User: An arginine projects from a loop beside the helices of this target, a PadR family transcriptional regulator from Methylococcaceae. How does a nanobody meet it?
Target: MTKPTQQKLVTLGDLEKFILLAILNNRNYCYGVEIKNNIKERIDKDISVGALYTTLDRLENKGLVKAELGEATEERGGRAKKYFQVTALGQKTLYASLREVAQMQTNSKPIAI
Starting nanobody: QVQLVESGGGLVQAGGSLRLSCAASGRTISDFTMGWFRQAPGKEREIVGAILPLGFLRYYADSVRGRVTISRDYAQNTVYLQMNSLKPEDTAVYYCAALEDFLYDKALSPENYDYWGQGTQVTVSS

Folding the sequences together gives this model.
Amino acid sequence: MTKPTQQKLVTLGDLEKFILLAILNNRNYCYGVEIKNNIKERIDKDISVGALYTTLDRLENKGLVKAELGEATEERGGRAKKYFQVTALGQKTLYASLREVAQMQTNSKPIAI
Amino acid sequence: QVQLVESGGGLVQAGGSLRLSCAASGRTISDFTMGWFRQAPGKEREIVGAILPLGFLRYYADSVRGRVTISRDYAQNTVYLQMNSLKPEDTAVYYCAALEDFLYDKALSPENYDYWGQGTQVTVSS
């Protein structure tokens, strides 16, 4: 194995960061449509359903998100749908990624939002 | 290692507004999840809202959602709780707290917070 001598948390792509944030913005419990809606509302991007679920599958395989069947409701036609939560590892990975962006700024202090 | 001092409490009429301040010293608030909690007489301490490090997540309890906003001023190392449309049931001692962690679930429970202010009384008259 020729990996670097110091391994860090996995690198997150932009869409992965947006999806993790969208789940957390929904109190760390939401369905795919709510993720899509949150991203549209916050940054005016329409991600395709395919890109959403492909990226969610990738995040789950990395242990950053978990998916479980939620309860069926009459709003969803009585069918159970998968809900998503960001794992502790996912939150740590996200925080590390956002901190790297903040550290690249001129003054080296975290961005105040 | 961090001290928190709340201010800005007082008596206000229902429908009014109040801004609470939490001045931190010893360490920068950017290192912490900052929470606002409140405790009415005879009741348990409950979360009002929290803001995680880097500002990437803000949480507000359902009882206050839409009426409160948490903000920060890094230059003054201070966290604020802006409360609007106040109701008599908002009467409580309000506490600022700091948690050296960034996990969402930990931010919701007062037992996870490491540092606490002394509290400031908010009284909303009808």

Reply: Target R27 meets binder Y59, Y60, D62, R65 and Y104, while CDR2 and CDR3 lie against the helices. Numbering is sequential along each chain. All structures and binding effects here are computed predictions, not measurements. Each design is compared with the template, the best one so far.

User: Does Y104->N reduce the binder's affinity?

Reply: Yes, the predicted drop is large. In CDR3, Y104 rests against target L24, R27 and N28, and its backbone hydrogen-bonds to Q91. Asparagine yields no reliable pose, probably because it cannot cover the ring's footprint.

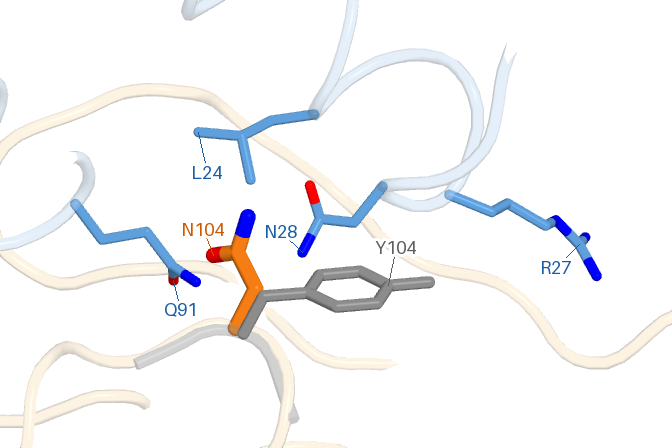
Y104->N overlaid on the template's pose near target L24, R27, N28 and Q91, with the old side chain gray, the new orange and the target blue. In every panel, a dashed line is a polar contact in that particular model; the description keeps to bonds found in a majority of the models.

User: Does binding get worse or better with F102->R/L103->F?

Reply: Much worse, most likely. These CDR3 residues cover a target helix, F102 at K92 and Y95, L103 at A88 and Q91. The variant finds no dependable placement. Repulsion from K92 or crowding at A88 could be responsible, but the replacements cannot be separated.

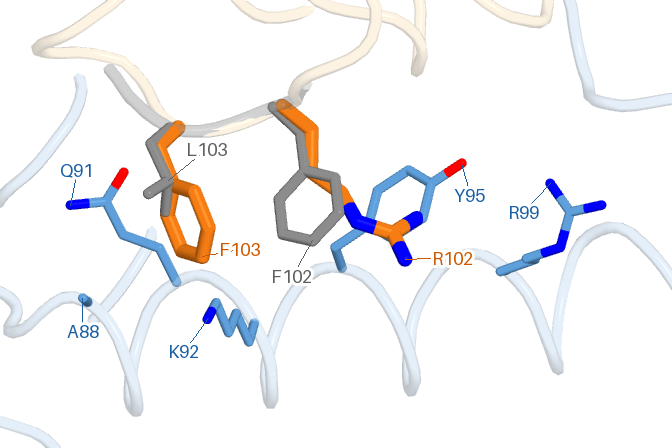
F102->R/L103->F overlaid on the template's pose near target A88, Q91, K92 and Y95.

User: What consequence does L57->E have?

Reply: Predicted binding becomes far weaker. L57, in CDR2, touches target L24, and with glutamate the docking becomes uncertain. Burying a charge against leucine is probably costly.

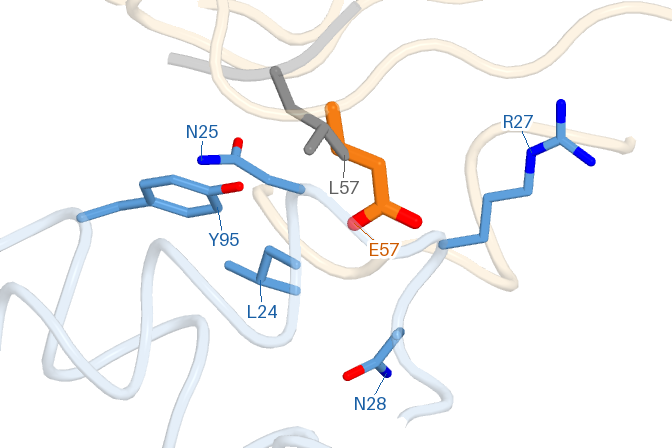
L57->E near target L24, N25 and R27.

User: How does S30->P alter recognition?

Reply: Modelled recognition is about unchanged. S30, in CDR1, only grazes target P110, and proline makes no lasting contact. The pose shifts: binder D31 gains bonds to target Y95 and R99, while binder F56 leaves L21, perhaps an even trade.

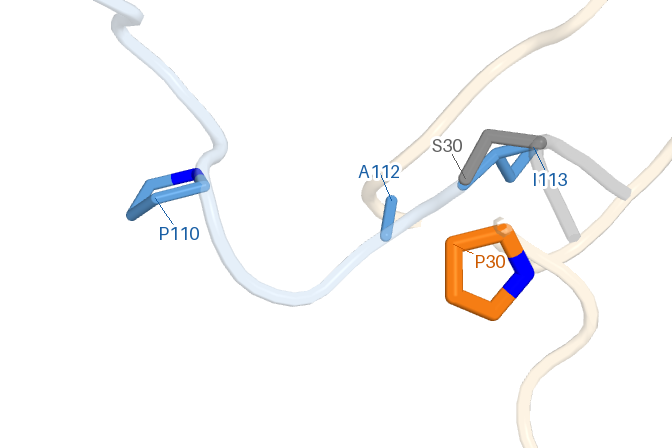
S30->P near target P110, A112 and I113.

User: Does L54->N lower affinity?

Reply: Yes, sharply in the prediction. L54, in CDR2, nestles among target Y95, L98, R99 and P110. Asparagine gives no convincing pose, suggesting that this largely greasy patch suits a polar amide poorly.

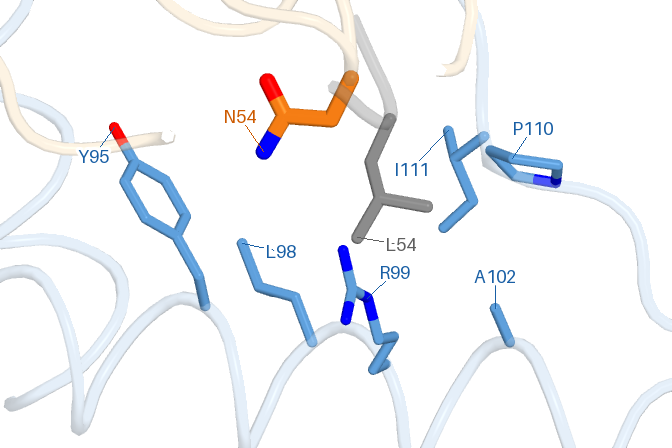
L54->N near target Y95, L98, R99 and P110.

User: Is binding worse or better with F102->I?

Reply: Better, most likely. Isoleucine keeps the contacts with target K92 and Y95 and adds Q91, while binder D31 gains a hydrogen bond to Y95. The compact, branched side chain may fit the helix more closely. This becomes the template.

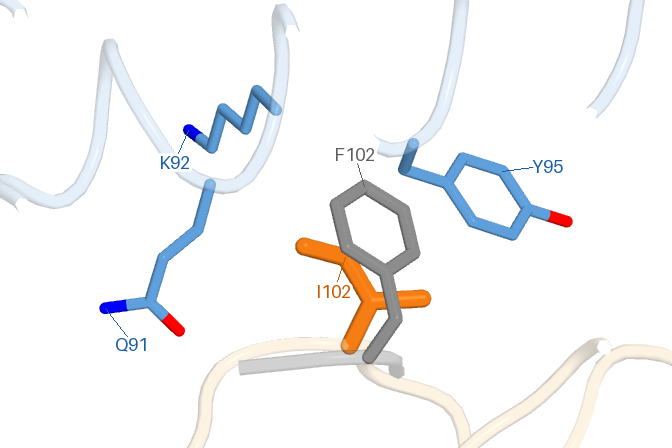
F102->I beside target Q91, K92 and Y95.

User: What does I102->D do to binding?

Reply: It becomes far weaker in the model. Isoleucine's packing on target Q91, K92 and Y95 gives way to an unresolved pose. Aspartate may be too short and polar to lie along those side chains.

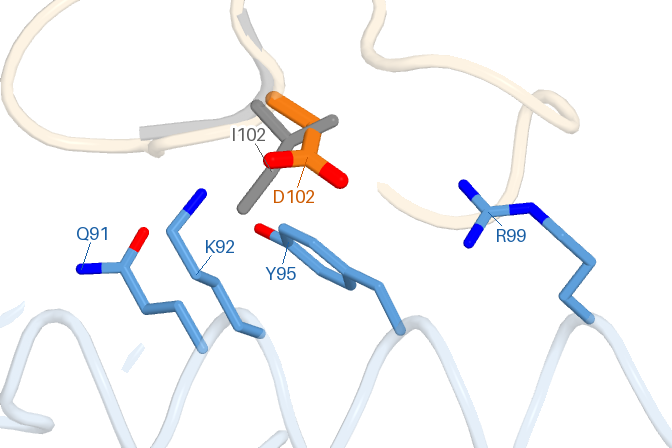
I102->D near target Q91, K92, Y95 and R99.

User: How does L57->V/Y104->F change recognition?

Reply: Predicted recognition improves greatly. V57 keeps target L24 but drops leucine's contact with N25, and F104 retains tyrosine's contacts with R27, N28 and Q91. Binder F56 and R58 gain backbone hydrogen bonds to N25, though D31 loses its bond to Y95. Valine may let CDR2 settle closer, but neither replacement can be credited alone. Both enter the template.

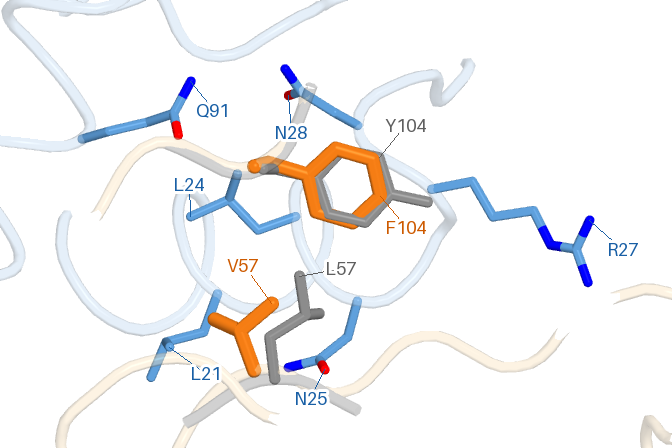
L57->V/Y104->F near target L24, N25, R27, N28 and Q91.

User: Does V57->S/F104->T reduce affinity?

Reply: Yes, the expected loss is large. Valine's contact with target L24 and the ring's with R27 and N28 give way to no credible pose. Both replacements remove nonpolar surface, and either could be the cause.

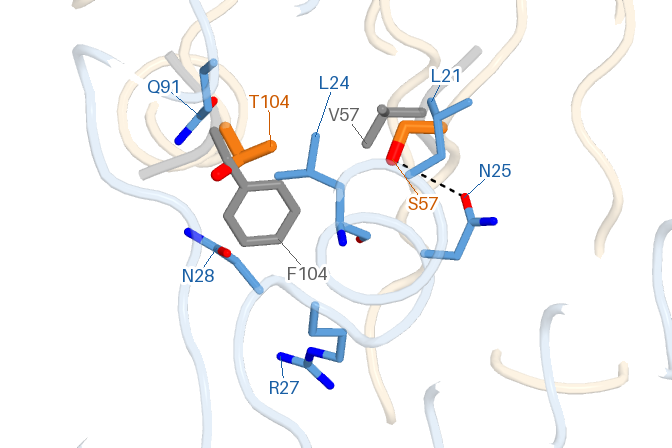
V57->S/F104->T near target L24, R27 and N28.

User: Does L54->F make binding worse or better?

Reply: Worse, most likely. Phenylalanine keeps target Y95 and R99 but trades L98 for A102. Binder D31 bonds to Y95 and F104 reaches L24, yet both backbone bonds to N25 disappear. The bulkier ring may push CDR2 out of place.

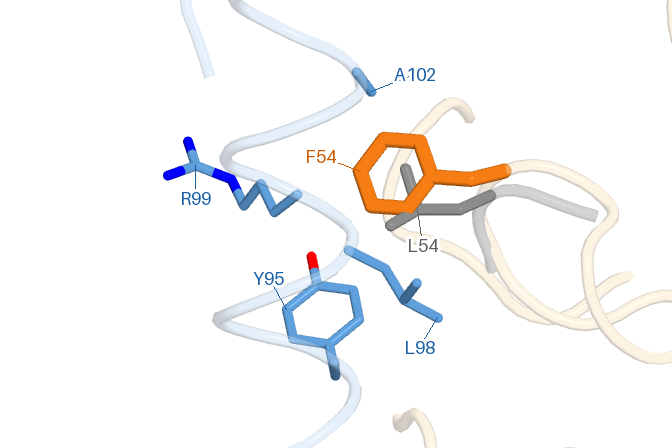
L54->F among target Y95, L98, R99 and A102.

User: What follows from D31->N?

Reply: Computed binding is essentially unchanged. D31, in CDR1, only brushes target Y95, I111 and A112. Asparagine hydrogen-bonds to Y95, but a bond at the rim may gain little over one to water. The template keeps D31.

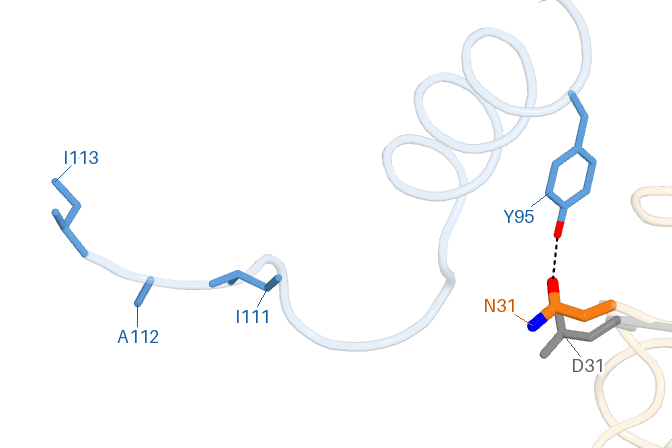
D31->N near target Y95, I111 and A112.

User: How does I102->E affect recognition?

Reply: It stays about the same in the model. Glutamate holds target Y95 but lets go of Q91 and K92. Being longer than aspartate, it may pack its carbons while leaving its charge in water. The template keeps isoleucine.

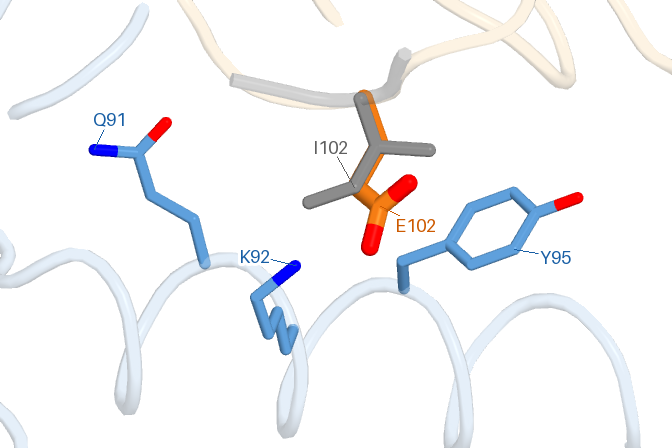
I102->E beside target Q91, K92 and Y95.

User: Does L54->W cost affinity?

Reply: Yes, a great deal by prediction. Leucine sits against target Y95, L98 and R99, whereas tryptophan leaves no trustworthy pose. Taken with phenylalanine and asparagine, this suggests a nonpolar niche of limited size.

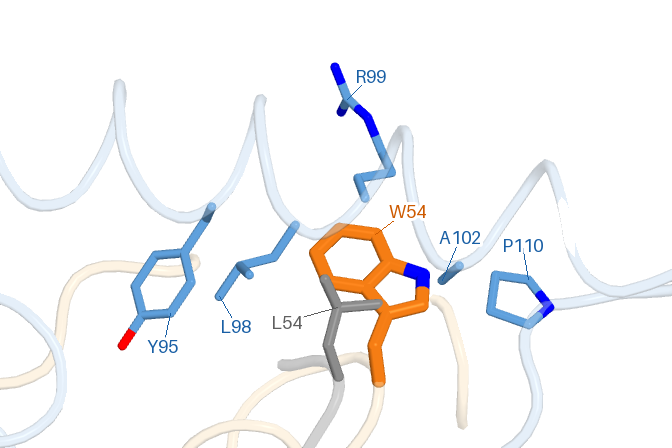
L54->W near target Y95, L98, R99 and A102.

User: Is D31->E/L103->D worse or better for binding?

Reply: Much worse, most likely. E31 loses aspartate's faint contacts, and D103 only skims target A88 and Q91, where leucine packed. That lost packing is the likelier cause, though this pair cannot establish it.

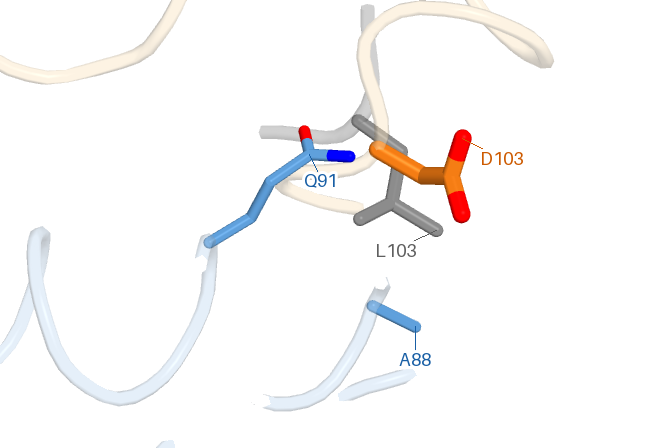
The L103->D replacement beside target A88 and Q91.

User: What consequence does R58->Y have?

Reply: Predicted binding becomes weaker. R58, in CDR2, hydrogen-bonds through its backbone to target N25, while tyrosine has no persistent contact. Since the backbone atoms are the same, the side chain presumably influences how the loop sits.

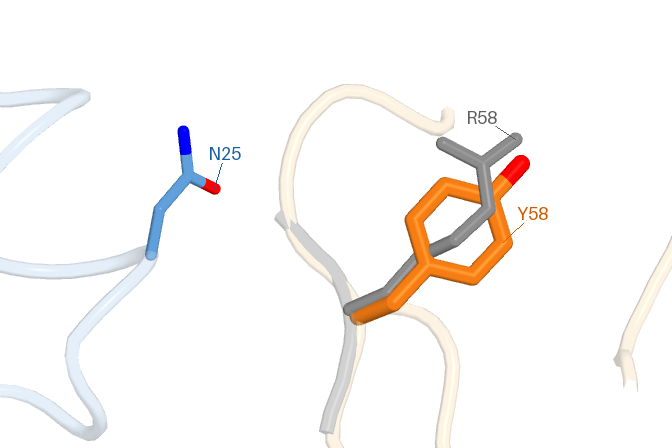
R58->Y near target N25.

User: How does I102->L alter recognition?

Reply: Modelled recognition worsens greatly. Leucine touches the same target Q91, K92 and Y95, so local contacts do not explain it. Binder F56 and R58 lose their backbone bonds to N25, hinting that different branching here disturbs the fit elsewhere.

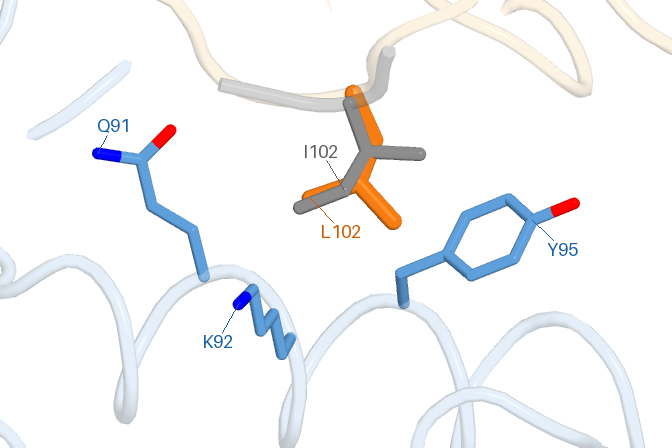
I102->L beside target Q91, K92 and Y95.

User: Does L103->V reduce affinity?

Reply: Yes, steeply in the prediction. Leucine lies against target A88 and Q91, but valine merely grazes Q91 and K92, even as binder D31 gains a bond to Y95. Valine is still hydrophobic, so reach seems to matter.

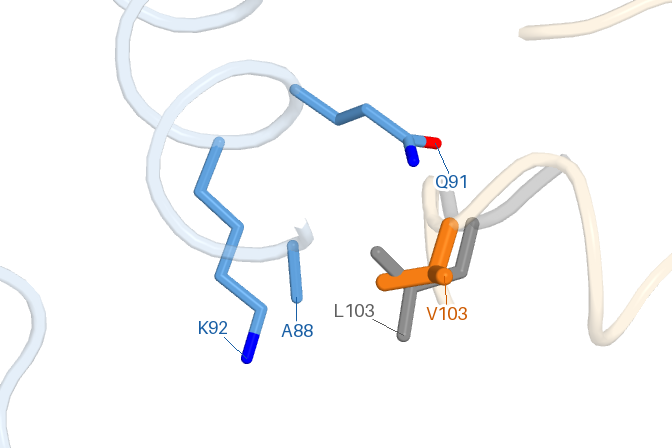
L103->V near target A88, Q91 and K92.

User: Does binding get worse or better with D105->E?

Reply: Better, most likely. D105, in CDR3, has no stable target contact, while glutamate hydrogen-bonds to N28 and Q91. The extra methylene probably brings the carboxylate within reach of both amides. This becomes the template.

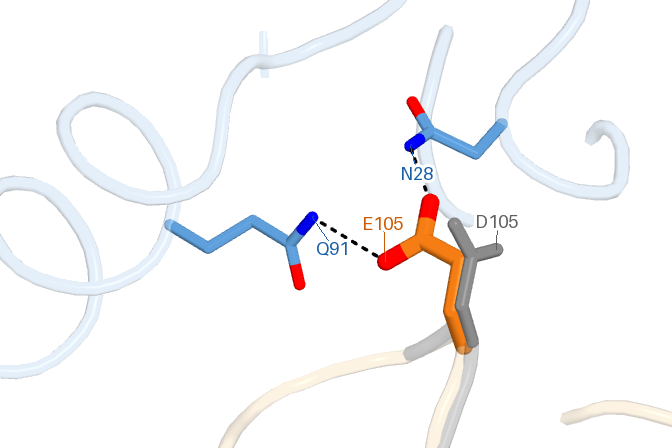
D105->E beside target N28 and Q91.

User: Which design is best overall?

Reply: The one carrying L57->V/F102->I/Y104->F/D105->E, predicted to bind far better than the start, with a confidently modelled interface.
Final nanobody: QVQLVESGGGLVQAGGSLRLSCAASGRTISDFTMGWFRQAPGKEREIVGAILPLGFVRYYADSVRGRVTISRDYAQNTVYLQMNSLKPEDTAVYYCAALEDILFEKALSPENYDYWGQGTQVTVSS

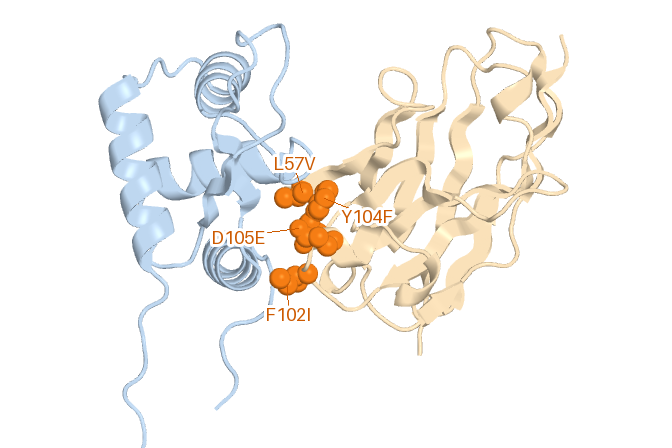
The final complex, with the target pale blue, the binder pale orange and side chains differing from the start as orange spheres.

User: What does this target want from a binder?

Reply: The predictions favor well-fitted nonpolar side chains on its helices. In CDR2, that means L54 against target Y95, L98 and R99, F56 against L21 and L98, and V57 against L24, with the backbones of F56 and R58 bonding to N25. In CDR3, they favor I102 along target Q91, K92 and Y95, L103 reaching A88, an aromatic ring at 104 against R27 and N28, and E105 bonding to N28 and Q91. Target R27 also keeps a salt bridge with binder D62 and a backbone bond from Y60, though neither position is varied.

They disfavor asparagine or large rings at binder position 54, glutamate at 57, tyrosine at 58, a shorter side chain at 103 and loss of the ring at 104. Position 102 tolerates glutamate but not aspartate or leucine, so shape appears to count as much as polarity. The single replacements at CDR1 positions 30 and 31 make little predicted difference.